User: One valine on a helix of the target, the DUF2171 domain-containing protein from Deinococcus sp., is ringed by side chains from a nanobody binder. What surrounds it?

Target sequence: MTNNDMGQSGMEAVDKALDQELRDAITEHLQVKDSNGEHVGTVDHMDGDRVKLTRSDSVDGQHHYLNLSDVKSADAVAVYLEKPRAELDFQTE

Starting nanobody: DVQLVESGGGLVQPGGSLRLSCAASESISGVIAMAWYRQGPGEQRELVAVIYISGRIYYADSVKGRFTISRDNAKNMVYLLMSNLRPEDTAVYYCNRVRGGPWGQGTQVTVSS

Folding the sequences together gives this model.
């Protein structure tokens, strides 16, 4: 008997594994690029479920944060985001 | 925006095999998790299989042992090899990133005698 508990439980395990895989991939010094390939910051470190960006690469000298849910992919060079800069929710401390 | 095009579906007899393909419009080598989903008639879309960038794999219990997910980063392809197919596997099959964007059109798999 398939029910919501089994289906929901499987998706929860998949989501947890995804978060672990993302956290392992998002490392200090990676560039952060929006969906248009434009540079929007540099990774400082993972801060919970947010990607903290460096101050030195920030236009206003402040740390900005992006939600982990905005991340499309990551490689050894960069973190690539789902949306263009204008649609991203950059947070401050 | 990664666009995904599913193909390889068709009509097959019970016990048969099919290989589904998913062609991505952009490099998938950095994509953390790619997945196959399916939606049967009158049903909600359900997760079938996931392959993570680390090589970790998940299968739904209903397909474990019969389906094999794989990815070819060089060709920007994700595959689903389906064997020992059953009528209950009849569905439109979709690929996407886990937590991905818009769905493609999918590819119809029909298992019928």
């Amino acid at each position: 008997m398939t029910n919501n508990d089994m289906g929901q439980s499987g998706m929860e395990a998949v989501d947890k594994a995804l978060d672990q895989e993302l956290r392992d991939a998002i490392t200090e010094h990676l560039q952060v690029k929006d969906s248009n390939g434009e540079h929007v910051g540099t990774v400082d470190h993972m801060d919970g479920d947010r990607v903290k960006l460096t101050r030195s690469d920030s236009v206003d000298g402040q740390h900005h944060y992006l939600n982990l849910s905005d991340v499309k992919s990551a490689d050894a060079v960069a973190v690539y985001l789902e949306k263009p800069r204008a649609e991203l929710d950059f947070q401050t401390e | 925006d990664v666009q995904l095009v599913e193909s390889g579906g068709g009509l097959v007899q019970p016990g048969g095999s099919l290989r589904l393909s998913c062609a991505a419009s952009e490099s998938i080598s950095g994509v953390i998790a790619m997945a196959w989903y399916r939606q049967g008639p009158g049903e909600q879309r359900e997760l079938v299989a996931v392959i993570y960038i680390s090589g970790r794999i998940y299968y739904a219990d209903s397909v474990k042992g019969r389906f094999t997910i794989s990815r070819d980063n060089a060709k920007n392809m994700v595959y689903l090899l389906m064997s020992n197919l059953r009528p209950e596997d009849t569905a439109v099959y979709y690929c996407n990133r886990v937590r991905g964007g818009p769905w493609g059109q999918g590819t119809q798999v029909t298992v019928s005698s």

Model: That is the target's Val14. With Ala17, Leu18 and Leu22 it forms a nonpolar patch, bordered by Asp19 and Glu21. The nanobody covers this patch and reaches a strand running from Lys72 to Asp75. All structures and binding effects here are computed, not measured. Numbering is sequential along each chain, not by an antibody scheme.

User: Each step builds on the parent sequence, the best design so far. Does changing the binder's Tyr52 to Trp and Arg56 to Thr impair binding?

Model: Yes, predicted binding is severely impaired. In CDR2, Tyr52 hydrogen-bonds to the target's Val14 backbone and lies against Ala17, Leu18 and Glu21, while Arg56 touches Ala17. The variant cannot be placed reliably. Tryptophan may be too bulky here, though either substitution could be responsible.

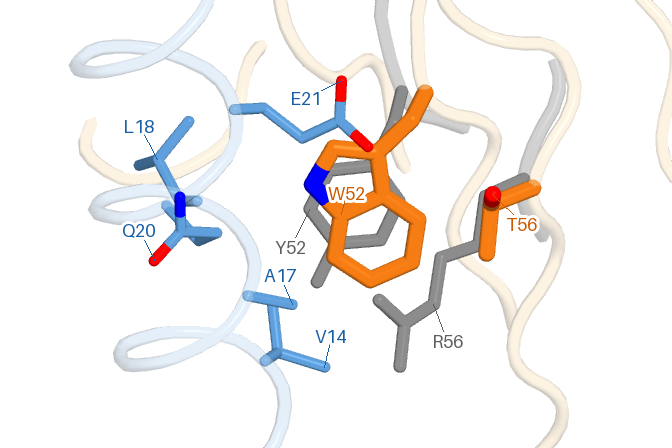
Tyr52 to Trp and Arg56 to Thr near Val14, Ala17 and Glu21, with old side chains gray, new ones orange and target residues blue. Only one of the repeated predictions is pictured each time, with dashes for its possible hydrogen bonds; the description keeps to bonds found in a majority of the models.

User: With Ser54 to Thr and Arg97 to Pro, is the binder stronger or weaker?

Model: Weaker, by prediction. Ser54 hydrogen-bonds to the target's Glu21. Arg97, in CDR3, bonds to the target's Lys72 backbone and forms a salt bridge with Glu82. No dependable pose emerges, but proline could supply neither arginine interaction.

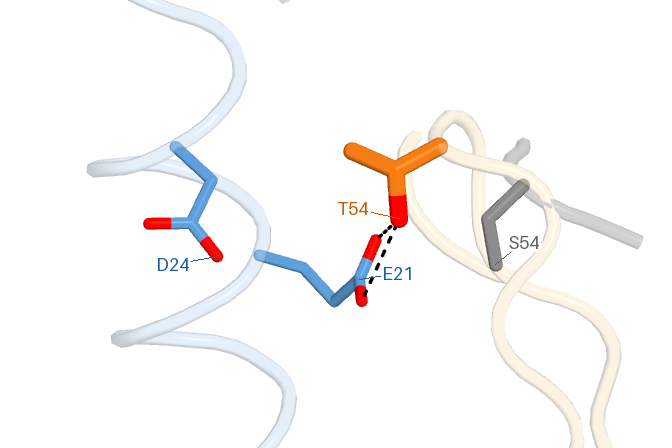
Ser54 to Thr beside the target's Glu21 and Asp24.

User: What is the consequence of Arg56 to Lys with Tyr58 to Met?

Model: Improvement, as modelled. Lys56 only grazes the target's Ala17 and Glu21, but Met58 keeps tyrosine's contact with Val14 and adds Ala13. The binder's framework residues Leu47 and Ala60 also meet the target's Met6, although its Asp61 comes near the like-charged Asp5. Flexible methionine may suit the helix surface better, but the credit belongs to the pair. Both substitutions enter the parent sequence.

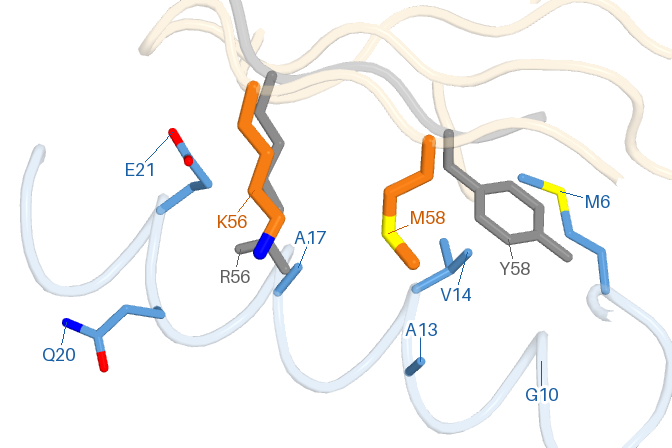
Tyr58 to Met and Arg56 to Lys near the target's Ala13, Val14 and Ala17.

User: Do Gly30 to Asn and Ile53 to Tyr leave affinity intact?

Model: No, predicted affinity drops. Gly30, in CDR1, makes a backbone-to-backbone hydrogen bond with the target's Ala74; Asn30 rests against Asp75 instead. Tyr53, like isoleucine, only skims Glu21, and the binder's Arg97 loses its bond to Lys72. A looser hold on the strand may be the cause.

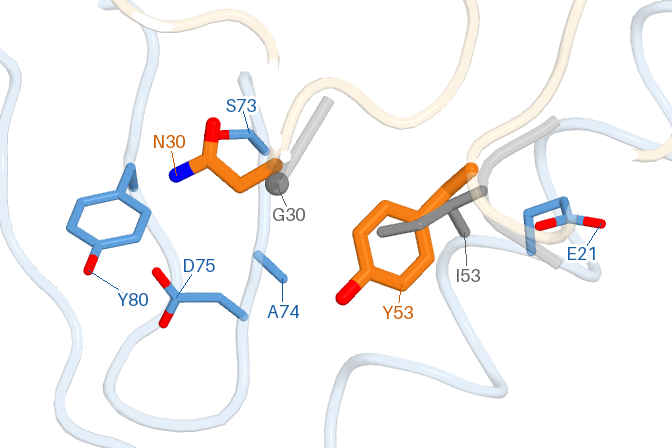
Gly30 to Asn and Ile53 to Tyr near the target's Glu21, Ala74 and Asp75.

User: How does Val31 to Thr with Arg97 to His compare with the parent sequence?

Model: It probably underperforms. Val31 only brushes the target's Ser73, whereas Arg97 holds Lys72 and Glu82. Neither replacement keeps a steady contact, and Gly30's bond to Ala74 goes too, although Lys56 settles against Ala17. Histidine is likely too short and too weakly charged to replace arginine.

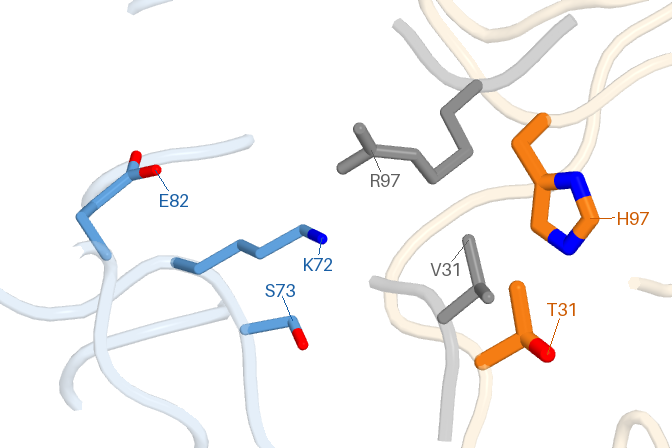
Arg97 to His and Val31 to Thr near the target's Lys72, Ser73 and Glu82.

User: What happens to binding with Tyr52 to Asp and Arg99 to His?

Model: It probably deteriorates sharply, and the variant's position is uncertain. In the parent sequence, Arg99 pairs with the target's Asp15 and leans on Leu18. Histidine would weaken that pairing, while aspartate would replace the ring covering Ala17 and Leu18 with a negative charge near Glu21.

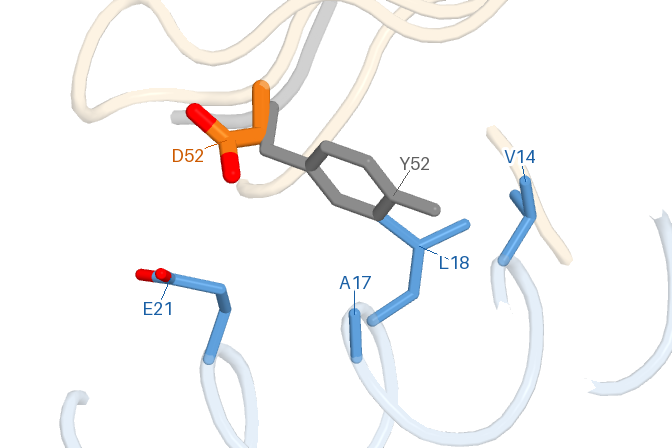
Tyr52 to Asp near the target's Val14, Ala17, Leu18 and Glu21.

User: Do Tyr52 to Phe and Met58 to Phe impair binding?

Model: Yes, in the prediction. Phe52 keeps the ring contacts but has no hydroxyl to bond with the target's Val14 backbone. Phe58 adds Ala17 to methionine's contacts, yet the binder's Ser54 loses its backbone bond to Glu21 and Ala60 leaves Met6. Nonpolar contact apparently does not make up for these losses.

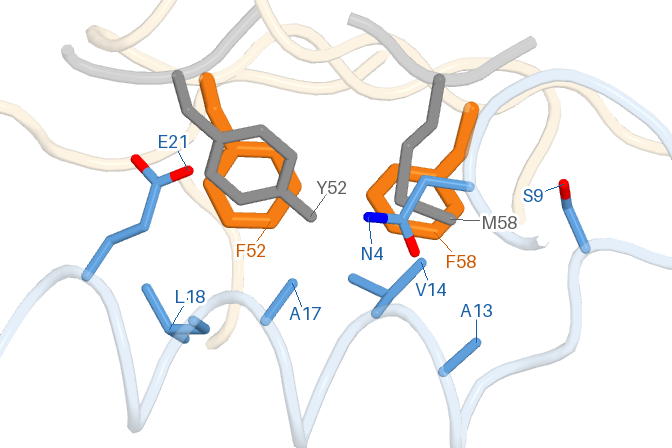
Tyr52 to Phe and Met58 to Phe near the target's Ala13, Val14, Ala17 and Leu18.

User: Would Tyr52 to Asn with Met58 to Leu make a stronger or weaker binder?

Model: Much weaker, as computed, with no trustworthy pose. Asparagine can hydrogen-bond but lacks tyrosine's reach and broad face over the target's Ala17 and Leu18. Branched leucine may also fit Ala13 and Val14 differently from methionine.

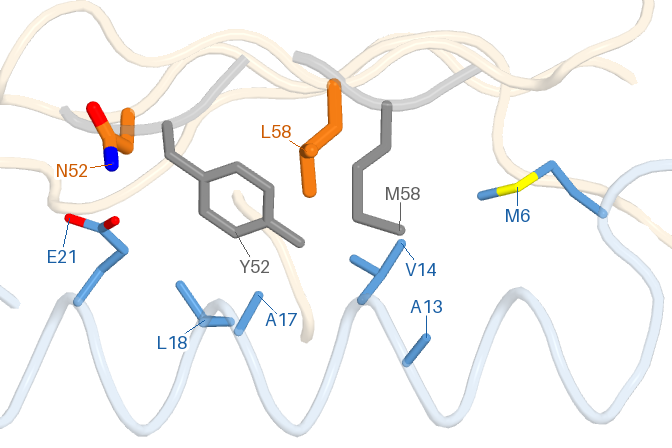
Tyr52 to Asn and Met58 to Leu near the target's Ala13, Val14 and Leu18.

User: Give me a verdict on Val50 to Lys with Ile53 to Met.

Model: Decline, and the predicted fall is steep. Val50 sits against the target's Met6 and Val14, while Ile53 is peripheral. The new arrangement is unresolved, but burying lysine's charge against nonpolar residues is a plausible cost.

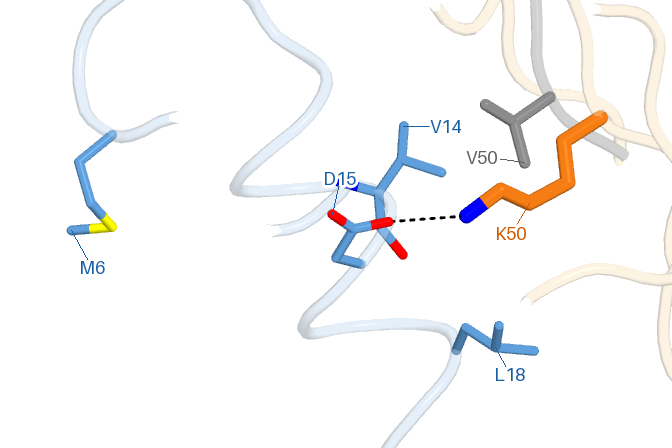
Val50 to Lys near the target's Met6, Val14 and Leu18.

User: Is affinity intact after Lys56 to Arg and Met58 to Phe?

Model: No, it is expected to drop. Arg56 rests on the target's Ala17, and Phe58 trades Ala13 for Gly10 while keeping Val14. The binder's Leu47 and Ala60 both lose Met6, suggesting that the pair shifts the framework away from the target.

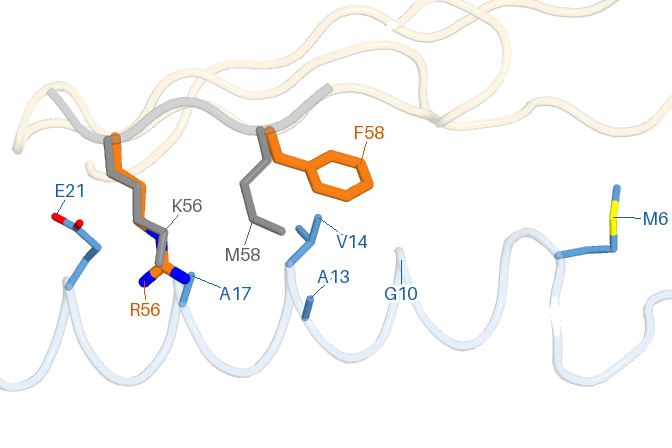
Met58 to Phe and Lys56 to Arg near the target's Met6, Gly10, Val14 and Ala17.

User: How do you rate Val31 to Ser with Lys56 to Gly against the parent sequence?

Model: It probably underperforms by a wide margin, and no clear pose is found. Val31 only brushes the target's Ser73, and Lys56 its Ala17 and Glu21, so the contacts do not explain the result. The smaller residues might loosen the binder's loops.

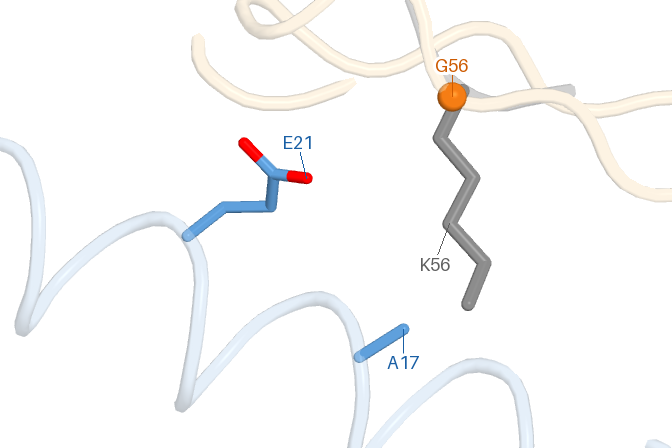
Lys56 to Gly beside the target's Ala17 and Glu21.

User: What happens to binding when the binder carries Gly30 to Ser and Ile53 to Thr?

Model: It probably improves. Ser30 keeps glycine's backbone bond with the target's Ala74, adds a hydrogen bond to Ser73, and nestles against Asp75 and Tyr80. Thr53 stays marginal near Glu21. Elsewhere, the binder's Lys56 and Val98 gain contact with Ala17 and Val14 respectively, while Leu47 loses Met11 and Arg97 its bond to Lys72. A small hydroxyl seems to suit the strand edge, though serine is not tested alone. Both substitutions join the parent sequence.

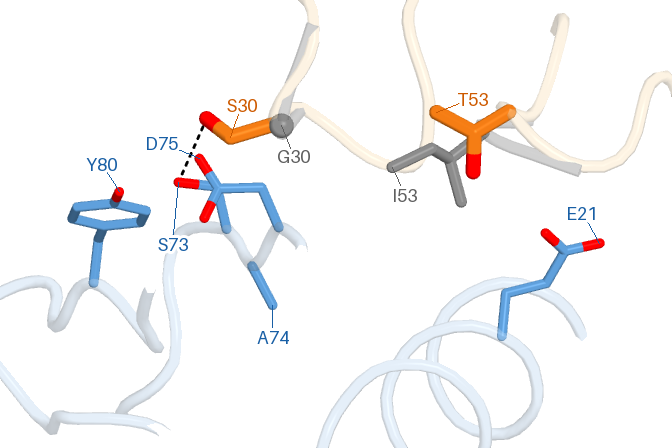
Gly30 to Ser and Ile53 to Thr near the target's Glu21, Ser73, Ala74 and Tyr80.

User: Do Ala33 to Pro and Val50 to Thr impair binding?

Model: Yes, heavily in the prediction, which yields no reliable placement. Ala33 hardly reaches the target's Leu18, but proline could distort the binder's backbone. Threonine keeps Val50's shape while bringing a hydroxyl to the nonpolar contact with Val14. Either could be costly.

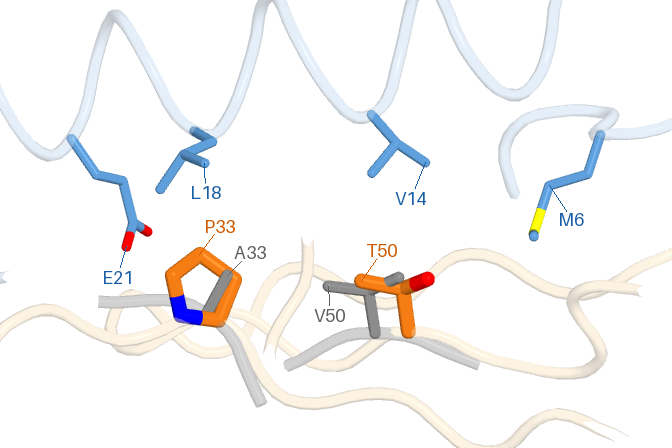
Val50 to Thr and Ala33 to Pro near the target's Val14 and Leu18.

User: On this parent sequence, do Lys56 to Arg and Met58 to Phe give a stronger or weaker binder?

Model: Neither; predicted binding is comparable. Arg56 keeps the target's Ala17 and adds a salt bridge with Glu21, while Phe58 again trades Ala13 for Gly10. The bridge may offset a poorer fit. This pair fared worse earlier, so its effect seems to depend on the surrounding sequence. It is not carried forward.

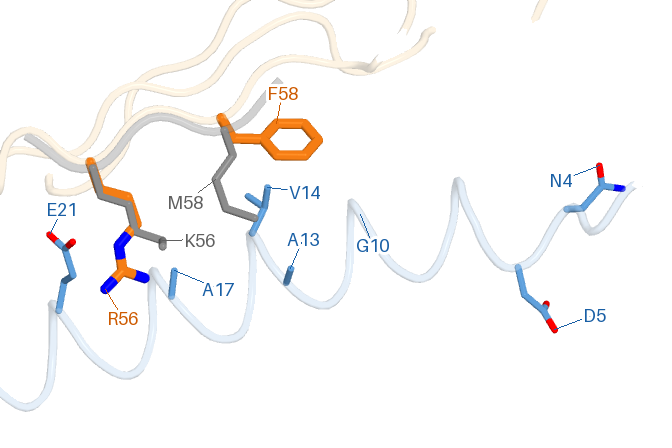
Met58 to Phe and Lys56 to Arg near the target's Gly10, Val14, Ala17 and Glu21.

User: What follows from Met58 to Ser with Val98 to Phe?

Model: Decline, a large one by prediction, with the pose left uncertain. Serine is probably too small to cover the target's Ala13 and Val14 as methionine does. Val98 fits against Val14 and Leu18, where phenylalanine may crowd the helix.

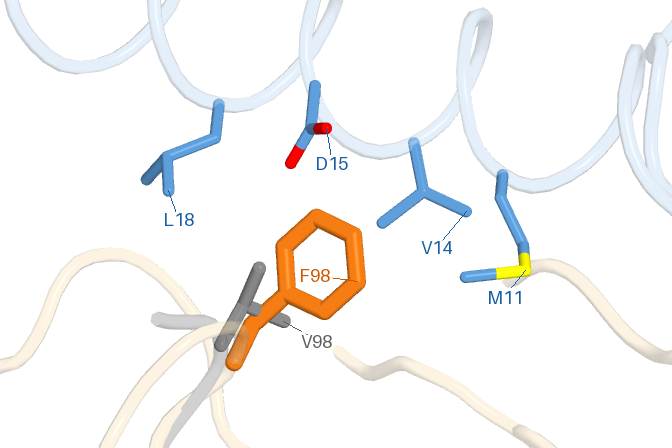
Val98 to Phe, laid onto the earlier design's pose, near the target's Val14 and Leu18.

User: Do Ile32 to Val and Met58 to Ala preserve affinity?

Model: No, computed affinity falls sharply. Val32 still meets the target's Leu18, Glu21 and Leu22, but Ala58 loses hold of Ala13 and Val14, and the binder's Lys56 leaves Ala17. That points toward position 58, although the shorter valine may contribute.

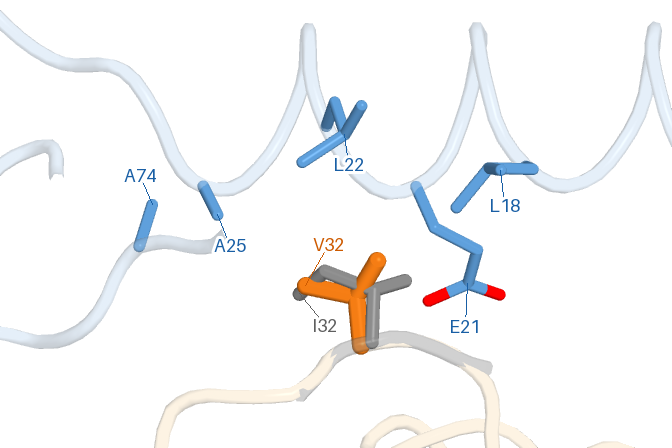
Ile32 to Val near the target's Leu18, Glu21 and Leu22.

User: How does Ser30 to Ile with Arg97 to Glu measure up to the parent sequence?

Model: It probably falls far short. Ile30 touches only the target's Asp75, losing the bonds to Ser73 and Ala74. Glu97 makes no lasting contact and would likely be repelled by Glu82. The binder's Arg99 also loses its bridges to Asp15 and Asp19, though Leu47 regains Met11.

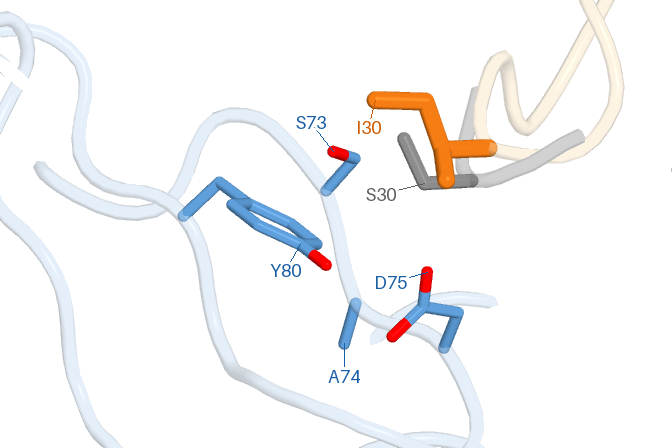
Ser30 to Ile near the target's Ser73, Ala74, Asp75 and Tyr80.

User: Which design comes out best, and what does this target want?

Model: The best carries Gly30 to Ser, Ile53 to Thr, Arg56 to Lys and Tyr58 to Met. It is predicted to bind far better than the start, with moderate confidence in its interface.

Final nanobody: DVQLVESGGGLVQPGGSLRLSCAASESISSVIAMAWYRQGPGEQRELVAVIYTSGKIMYADSVKGRFTISRDNAKNMVYLLMSNLRPEDTAVYYCNRVRGGPWGQGTQVTVSS

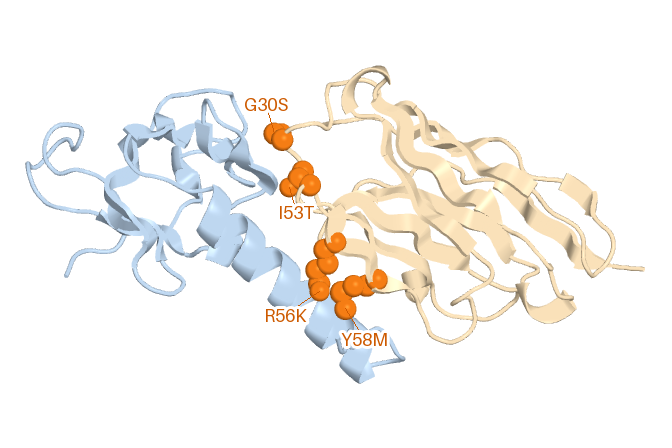
The final complex, with the target pale blue, the binder pale orange and side chains that differ from the start as orange spheres.

The predictions favor close-fitting nonpolar cover for the target's helical patch, from the binder's Ile32, Leu47, Val50, Met58 and Val98. Position 58 appears to need a sizeable side chain, with phenylalanine sometimes tolerated. Tyr52 offers both a ring over the patch and a hydroxyl for the target's Val14 backbone.

Around the patch, they favor small hydrogen-bonding residues, with the binder's Ser30 at the target's Ser73 and Ala74, and Ser54 at Glu21. Long positive side chains suit the acidic rim: the binder's Arg97 meets Glu82, and Arg99 meets Asp15 and Asp19.

Since every substitution comes with a partner, the warnings are inferences. The predictions argue against replacing the binder's Tyr52 or either CDR3 arginine, putting polar groups at 50, shrinking 58, or adding bulk at 30 or 98.